# A minibinder on the helices and strand of a DUF4411 family protein

The surface this binder covers on its target, a DUF4411 family protein from Actinomycetes, is built from helices, their connecting loops and a short strand. Aromatic and aliphatic side chains lie among charged and polar ones. The binder, 63 residues long, meets them with an N-terminal strand and two helices.

Target sequence: MYLLDANIFIQSNRAHYGLDFVPAFWDWLDDSYNAGLLKSIKKVGDEISAGNDDLTTWAANRPYLFATLDSSCGPHLAKLSQWATTHHFTQAAINDFLSVADYQLVAYARAHNMTVVTMEKADPKRKNKIKIPDACVAMGVKWKGPFDMLRDEKASFVLK

Starting binder: HESPISQSIPEQRVKAAANVARLDEELRTDFPGLSEEKLQEELDMLDSFQREFIDLFAEAAAQ

This is the structural model for those sequences.
């Protein structure tokens, strides 16, 4: 089961203005969610809802796609926060990470044994930004790119 | 043959490049205080997403 970060939705929406293929990707997301293959979290949905575009409308029609954190996440939120504050990161990077969906996403994935899906690349030496893959490594959470997910799930698209 | 994917790949690459340029203009206009580093990260993310998406569809069209 996969847990999608906000940029999967944001970048596909941005790509919609240029590429003809994106509607097929959105259909695949809907089918896969209905099959129990993937979801995201409420904080991701909230970040999307800060906009006023087609993505905002799409997300508003799918509230069950964006799961609310539960009590099982608490220990993992605490461990991830401790890791962030005791590692080599700048205070600005820590504050940003703890304030955005990335923090909750990794904790939720750990609590529920899910694979995080992100376009971010690992950068373990970077001090001014906490990258999702590096947080995943710290928490023992599996992660992959969205197109690796599509290939691993043998996604097949029809544009008609 | 009715696959628009195989017929449109070169056109989609042109559209993808134009779309990155459009985002560049929008971010500079809407967020003038955005650092050049952060701006480039946003542009690179869209560029990578579009390139990988086109590559995935090109692979499917070749099969």
């Amino acid at each position: 089961m996969y847990l999608l970060d906000a940029n999967i939705f944001i970048q596909s929406n941005r790509a919609h203005y240029g590429l003809d293929f994106v509607p097929a990707f959105w259909d695949w997301l809907d089918d896969s969610y209905n099959a129990g293959l993937l979801k995201s979290i409420k904080k991701v949905g909230d970040e999307i809802s800060a906009g006023n575009d087609d993505l905002t409308t799409w997300a508003a029609n799918r509230p069950y796609l964006f799961a609310t954190l539960d009590s099982s996440c608490g220990p993992h939120l605490a461990k991830l926060s401790q890791w962030a504050t005791t590692h080599h990161f700048t205070q600005a990077a820590i504050n940003d990470f703890l304030s955005v969906a990335d923090y909750q996403l990794v904790a939720y994935a750990r609590a529920h044994n899910m694979t995080v899906v992100t376009m971010e690349k690992a950068d373990p030496k970077r001090k001014n930004k906490i990258k999702i893959p590096d947080a995943c490594v710290a928490m023992g959470v599996k992660w992959k790119g969205p197109f690796d997910m599509l290939r691993d799930e043998k996604a097949s698209f029809v544009l008609k | 043959h009715e696959s628009p994917i195989s017929q449109s790949i070169p056109e989609q690459r042109v559209k993808a490049a134009a779309n990155v340029a459009r985002l560049d203009e929008e971010l500079r206009t809407d967020f003038p205080g955005l650092s050049e580093e952060k701006l480039q990260e946003e542009l690179d993310m869209l560029d990578s997403f579009q390139r990988e998406f086109i590559d995935l569809f090109a692979e499917a069209a070749a099969q």

All structures and outcomes here are computed rather than measured, with binding judged from the interface of each predicted complex. Each round edits the working design, the best variant so far, and the edits carry forward only if they improve on it.

## The binder's helices and the segment leading into them

Round 1 makes E42Y and E52M in the binder's second helix, where E42 forms a salt bridge with target R14 and E52 lies against target F147. The pair leaves the predicted hold on the target far looser than the working design's. The variant cannot be placed with confidence, so there are no new contacts to read. Losing the charge opposite R14 is a plausible cost, but either edit could be responsible.

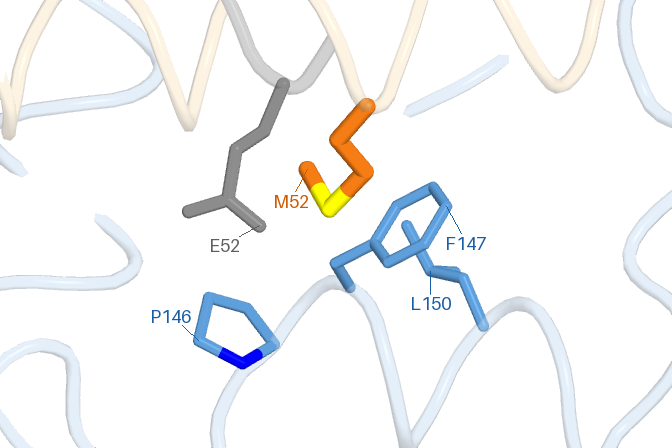
E52M beside target P146, F147 and L150, with the old side chain in gray, the new one in orange and target residues in blue. Here and below, any dashes link polar atoms that lie close in one sampled model; the description keeps to bonds found in a majority of the models.

Round 2 combines Q12D and F53E. Q12, in the first helix, hydrogen-bonds to target D20 and touches F21, while F53, in the second, sits among target L19, F21, V22, F25 and F147. This variant of the working design is predicted to be a much weaker binder, and it has no reliable pose. Burying a carboxylate in that hydrophobic pocket should be expensive, and the new aspartate may also repel target D20.

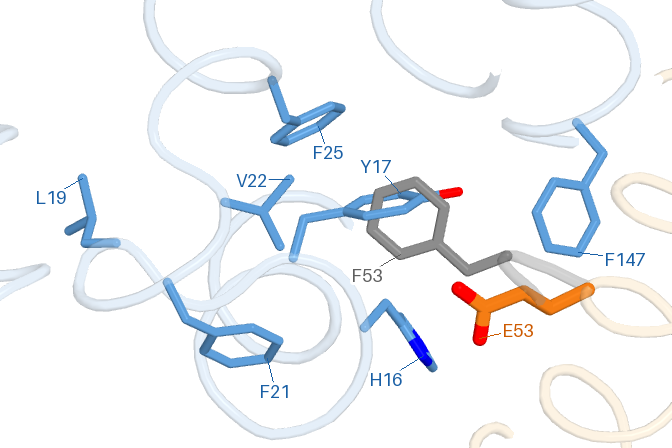
F53E among target L19, F21, V22, F25 and F147.

Round 3 makes E52V and E59Q, replacing the glutamate against target F147 and the one paired with target R151. The binder is modelled as a far weaker hit than the working design, with no dependable placement. Glutamine cannot keep the salt bridge, and valine is short and a poor helix former, so both may contribute.

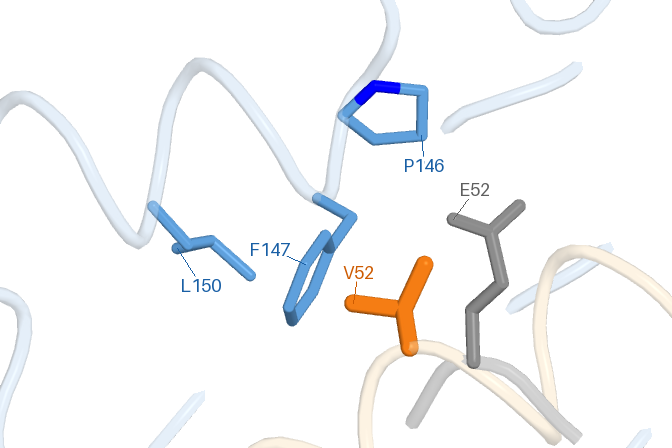
E52V next to target P146, F147 and L150.

Round 4 pairs M45Y with F53V. M45 rests on target N7, Q11 and M119, two helical turns from where F53 enters the hydrophobic pocket. Predicted binding is severely impaired, and the model settles on no convincing complex. Valine probably leaves much of the pocket empty, while a rigid tyrosine may fit poorly where methionine could bend.

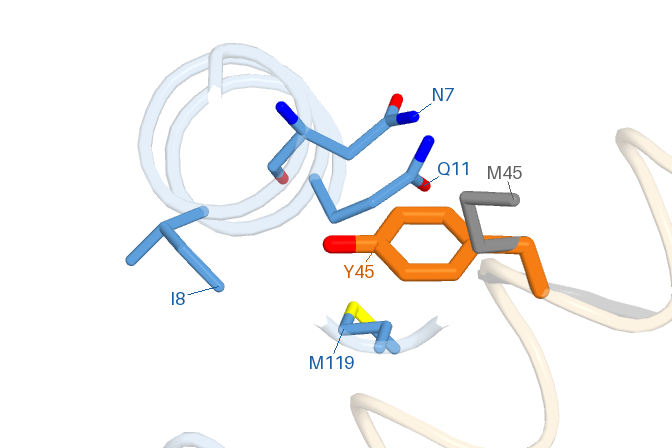
M45Y laid onto the working design's pose, near target N7, I8, Q11 and M119.

Round 5 brings N19M and M45L. N19, in the first helix, hydrogen-bonds to the backbone of target R14 and touches G18; M45 lies against target N7, Q11 and M119. In comparison to the working design, the variant shows a large loss of computed affinity, and its pose is uncertain. Methionine cannot replace the amide's hydrogen bond, and branched leucine may lack the reach needed at position 45.

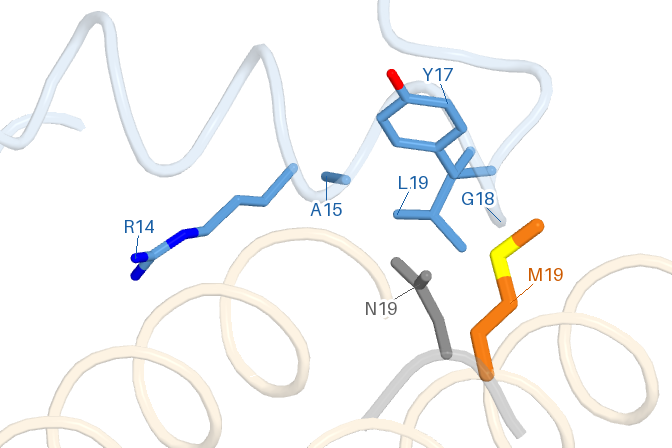
N19M overlaid on the working design's pose, beside target R14, A15 and G18.

Round 6 makes P4V and K15S. P4, in the binder's strand, only grazes target L159, while K15, in the first helix, touches target G18 and forms a salt bridge with D20. Modelling suggests that the binder loses much of its affinity. No trustworthy pose emerges. Serine may be too short to reach the target loop, and removing proline may loosen the strand, but these effects cannot be separated.

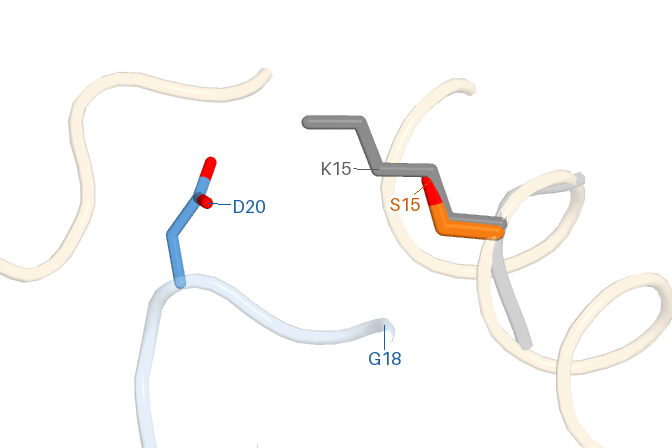
K15S laid onto the working design's pose, with target G18 and D20.

Round 7 joins S8M to F49V. S8 is a loop residue with no lasting target contact, whereas F49 extends from the second helix to target Q11, S12, A15, M119 and F147. The edits leave the modelled grip far looser, with no well-defined binding mode. Loss of the broad ring is the likelier cause, though it is not tested alone.

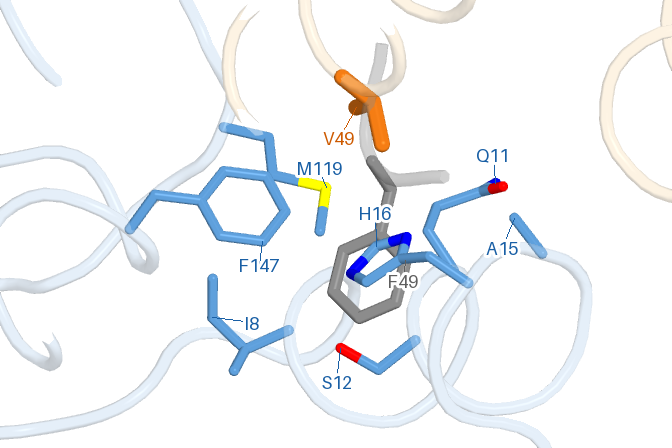
F49V among target Q11, S12, A15, M119 and F147.

Round 8 makes E42P and L56Q, toward opposite ends of the second helix. E42 pairs with target R14, and L56 leans on target L150 and R151. The variant is expected to be a much weaker binder than the working design, and it cannot be positioned reliably. Proline removes the charge and probably distorts the helix, while glutamine puts a polar group into a largely nonpolar contact. The starting sequence remains the working design.

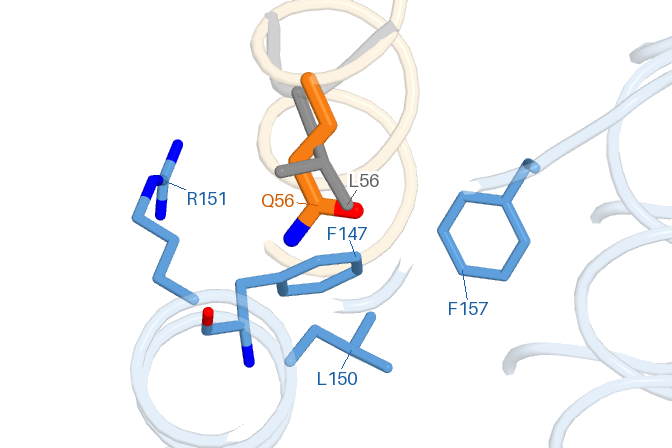
L56Q overlaid on the working design's pose, near target F147, L150, R151 and F157.

## The binder's strand and the target's surface around D20

Round 9 makes the single edit S3Y in the binder's strand, where serine has no consistent target contact. The binder is predicted to be a stronger hit than the working design, and S3Y is kept. The tyrosine lies against target D27, W28, D31 and F157 and hydrogen-bonds to D31, while its backbone pairs with target S156 and V158.

Nearby, binder I5 gains a backbone hydrogen bond to target V158, and binder E2 and P4 meet target V158 and K160, respectively. The ring seems to anchor the two strands side by side. The salt bridge from binder K15 to target D20 disappears, so it is apparently dispensable here.

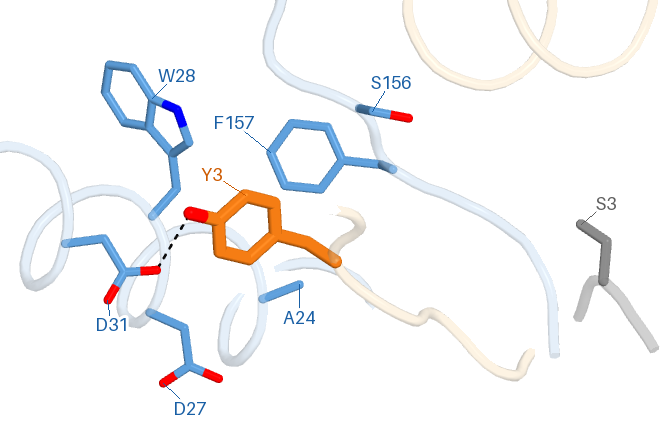
S3Y with the old binder laid onto the new pose, near target D27, W28, D31 and F157.

Round 10 combines S6T and K15Q. S6, in the loop after the strand, hydrogen-bonds to target D20 through backbone and side chain, and K15 now just rests on target G18. Predicted binding is improved, and both edits carry forward. T6 keeps the bonds to D20, while Q15 hydrogen-bonds to the backbone of target Y17 and lies along Y17, G18 and L19. Binder Q7 also gains contacts with target L19 and D20, and binder I9 with target L159. A neutral amide may suit this loop backbone better than lysine, though threonine could share the credit by steadying the binder's own loop.

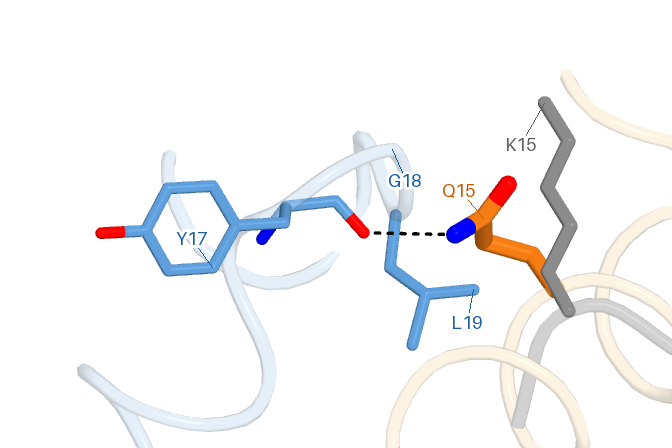
K15Q against target Y17, G18 and L19.

Round 11 makes Y3D and T6H. Y3 contacts target D27, W28, D31 and F157 and pairs with the target's strand, while T6 bonds to target D20. Compared with the working design, the variant shows a large loss of predicted affinity and has no credible pose. Aspartate gives up the ring and brings negative charge toward an acidic patch, and histidine may be too bulky to bond as serine and threonine do.

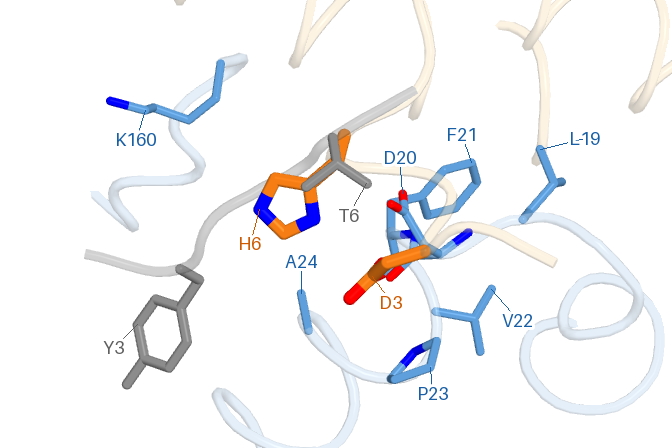
Y3D and T6H laid onto the working design's pose, with target D20, F21, A24 and K160.

## The target's aromatic side chains and their rim

Round 12 pairs R22K with F57Y. R22, in the first helix, hydrogen-bonds to the backbone of target R14 and touches Y17; F57, in the second, sits against target F21 and F157. Modelling suggests that the binder loses affinity, and neither edit is kept. K22 still touches Y17 but lacks the hydrogen bond. Y57 keeps target F157 and trades F21 for V158, while binder F53 picks up F157. Either the missing bond or a hydroxyl steering the ring away from F21 could explain the loss.

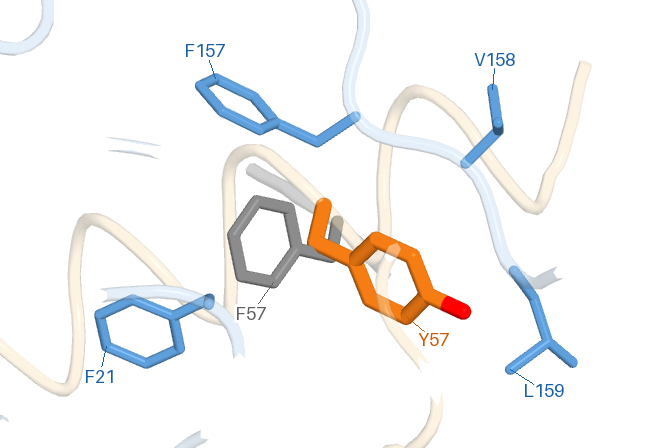
F57Y near target F21, F157, V158 and L159.

Round 13 tests F53Y alone, at a ring now surrounded by target F21, F25, F147 and L150. The edit leaves the computed hold far looser than the working design's, and the binder's placement becomes unreliable. Only a hydroxyl has been added, which suggests that the pocket has no room for it or no partner to repay burying it.

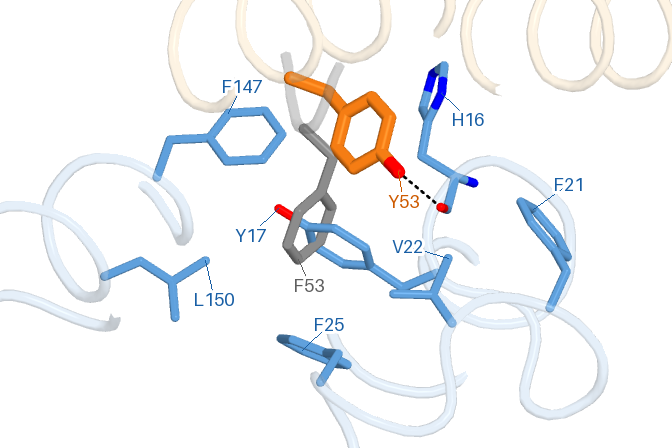
F53Y among target F21, F25, F147 and L150.

Round 14 tests Y3V alone, replacing the tyrosine that lies on target D27, W28 and F157 and bonds to D31. The variant is predicted to be a much weaker binder than the working design. Valine touches only target A24, the backbone pairing from this position to target S156 and V158 is gone, and binder Q7 leaves target L19. New contacts from binder M45 and L56 do not compensate. Valine generally favors strands, so the pairing here probably depends on the tyrosine's anchoring more than on strand propensity.

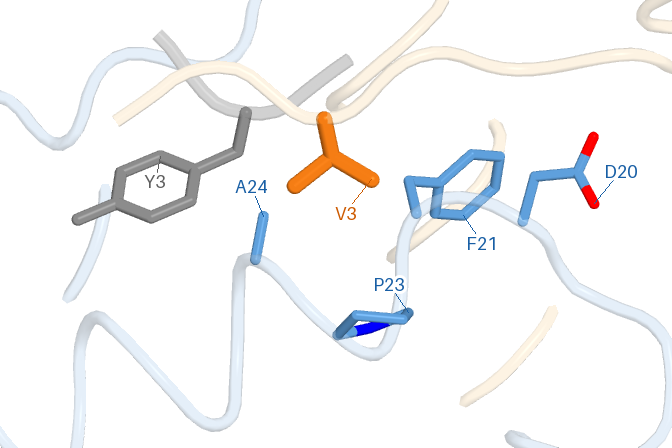
Y3V with the old binder laid onto the new pose, near target D20, F21, P23 and A24.

Round 15 makes T29R and F57I. T29, in the first helix, has no persistent target contact, and F57 touches target F21 and F157. The binder is modelled as a stronger hit than the working design, and both edits are kept. R29 stays clear of the target too. I57 keeps target F21 and reaches L159, while binder F53, I54 and A61 gain target F157, F21 and L159, respectively. The smaller hydrophobic side chain may let this end of the helix settle closer, although an indirect contribution from R29 cannot be excluded.

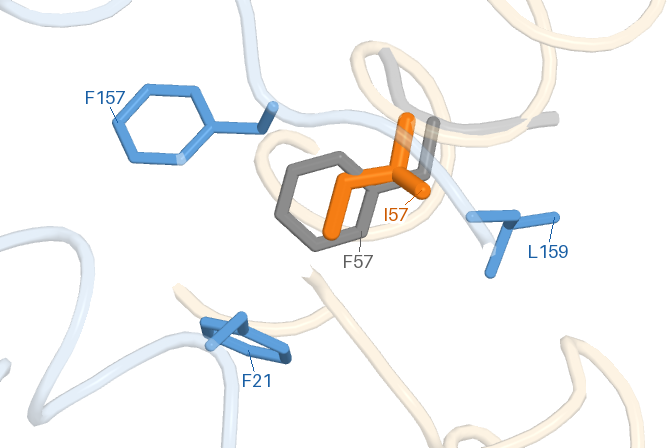
F57I beside target F21, F157 and L159.

Round 16 makes H1R at the binder's N-terminus, where histidine only brushes target D31 and S156. Predicted binding is preserved at about the same level, so the working design keeps histidine. The arginine forms a salt bridge with target D31, while binder Q7 loses packing against target L19 and D20. An exposed ion pair on a mobile chain end is probably worth little.

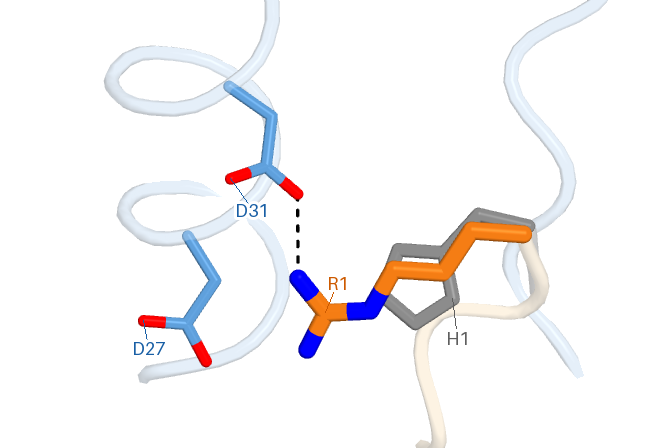
H1R near target D27 and D31.

Round 17 combines L46W and F53L in the second helix. L46 rests on target R14 and A15, with a backbone hydrogen bond to Q11, and F53 contacts target F21, F25, F147, L150 and F157. Against the working design, the variant shows a large loss of expected affinity. W46 spreads onto target Q11 and Y17 but loses the hydrogen bond, and L53 no longer reaches target L150 or F157. Binder Q15, N19 and L23 also lose contacts, although Y3, M45 and L56 gain some. Tryptophan may crowd the first helix off the target while leucine underfills the pocket.

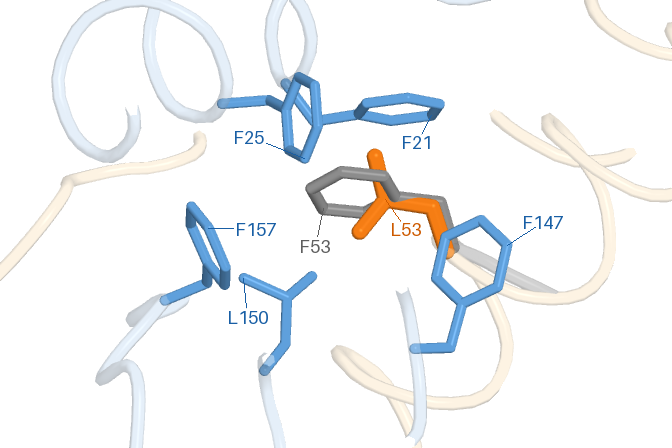
F53L among target F21, F25, F147, L150 and F157.

## The whole interface

The best design overall comes from round 15 and carries S3Y, S6T, K15Q, T29R and F57I. It is predicted to bind far better than the start, and its interface is modelled with confidence.

Final binder: HEYPITQSIPEQRVQAAANVARLDEELRRDFPGLSEEKLQEELDMLDSFQREFIDLIAEAAAQ

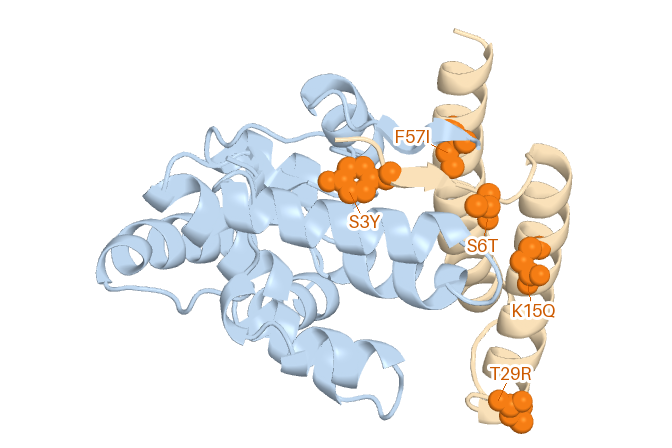
The final complex, with the target in pale blue, the binder in pale orange and side chains that differ from the start as orange spheres.

The predictions favor a hydrophobic face on the binder's second helix, centred on phenylalanine at 53, together with tyrosine at 3 to hold the binder's strand against target S156 to K160. These positions have the clearest evidence, from single edits. Paired edits suggest keeping F49, M45, L46 and L56 on that face and placing a compact hydrophobic residue such as isoleucine at 57.

Around this core, the models favor a small hydroxyl side chain at binder position 6 for target D20, and amides at 15 and 19 for the backbone around target Y17. Binder R22 and glutamates 42, 52 and 59 also seem worth retaining, with E42 and E59 facing target R14 and R151, though none is tested alone. The predictions argue against polar or smaller side chains at 53 and against losing the ring at 3, and, less directly, against a small residue at 49, extra bulk at 46 or proline within the second helix.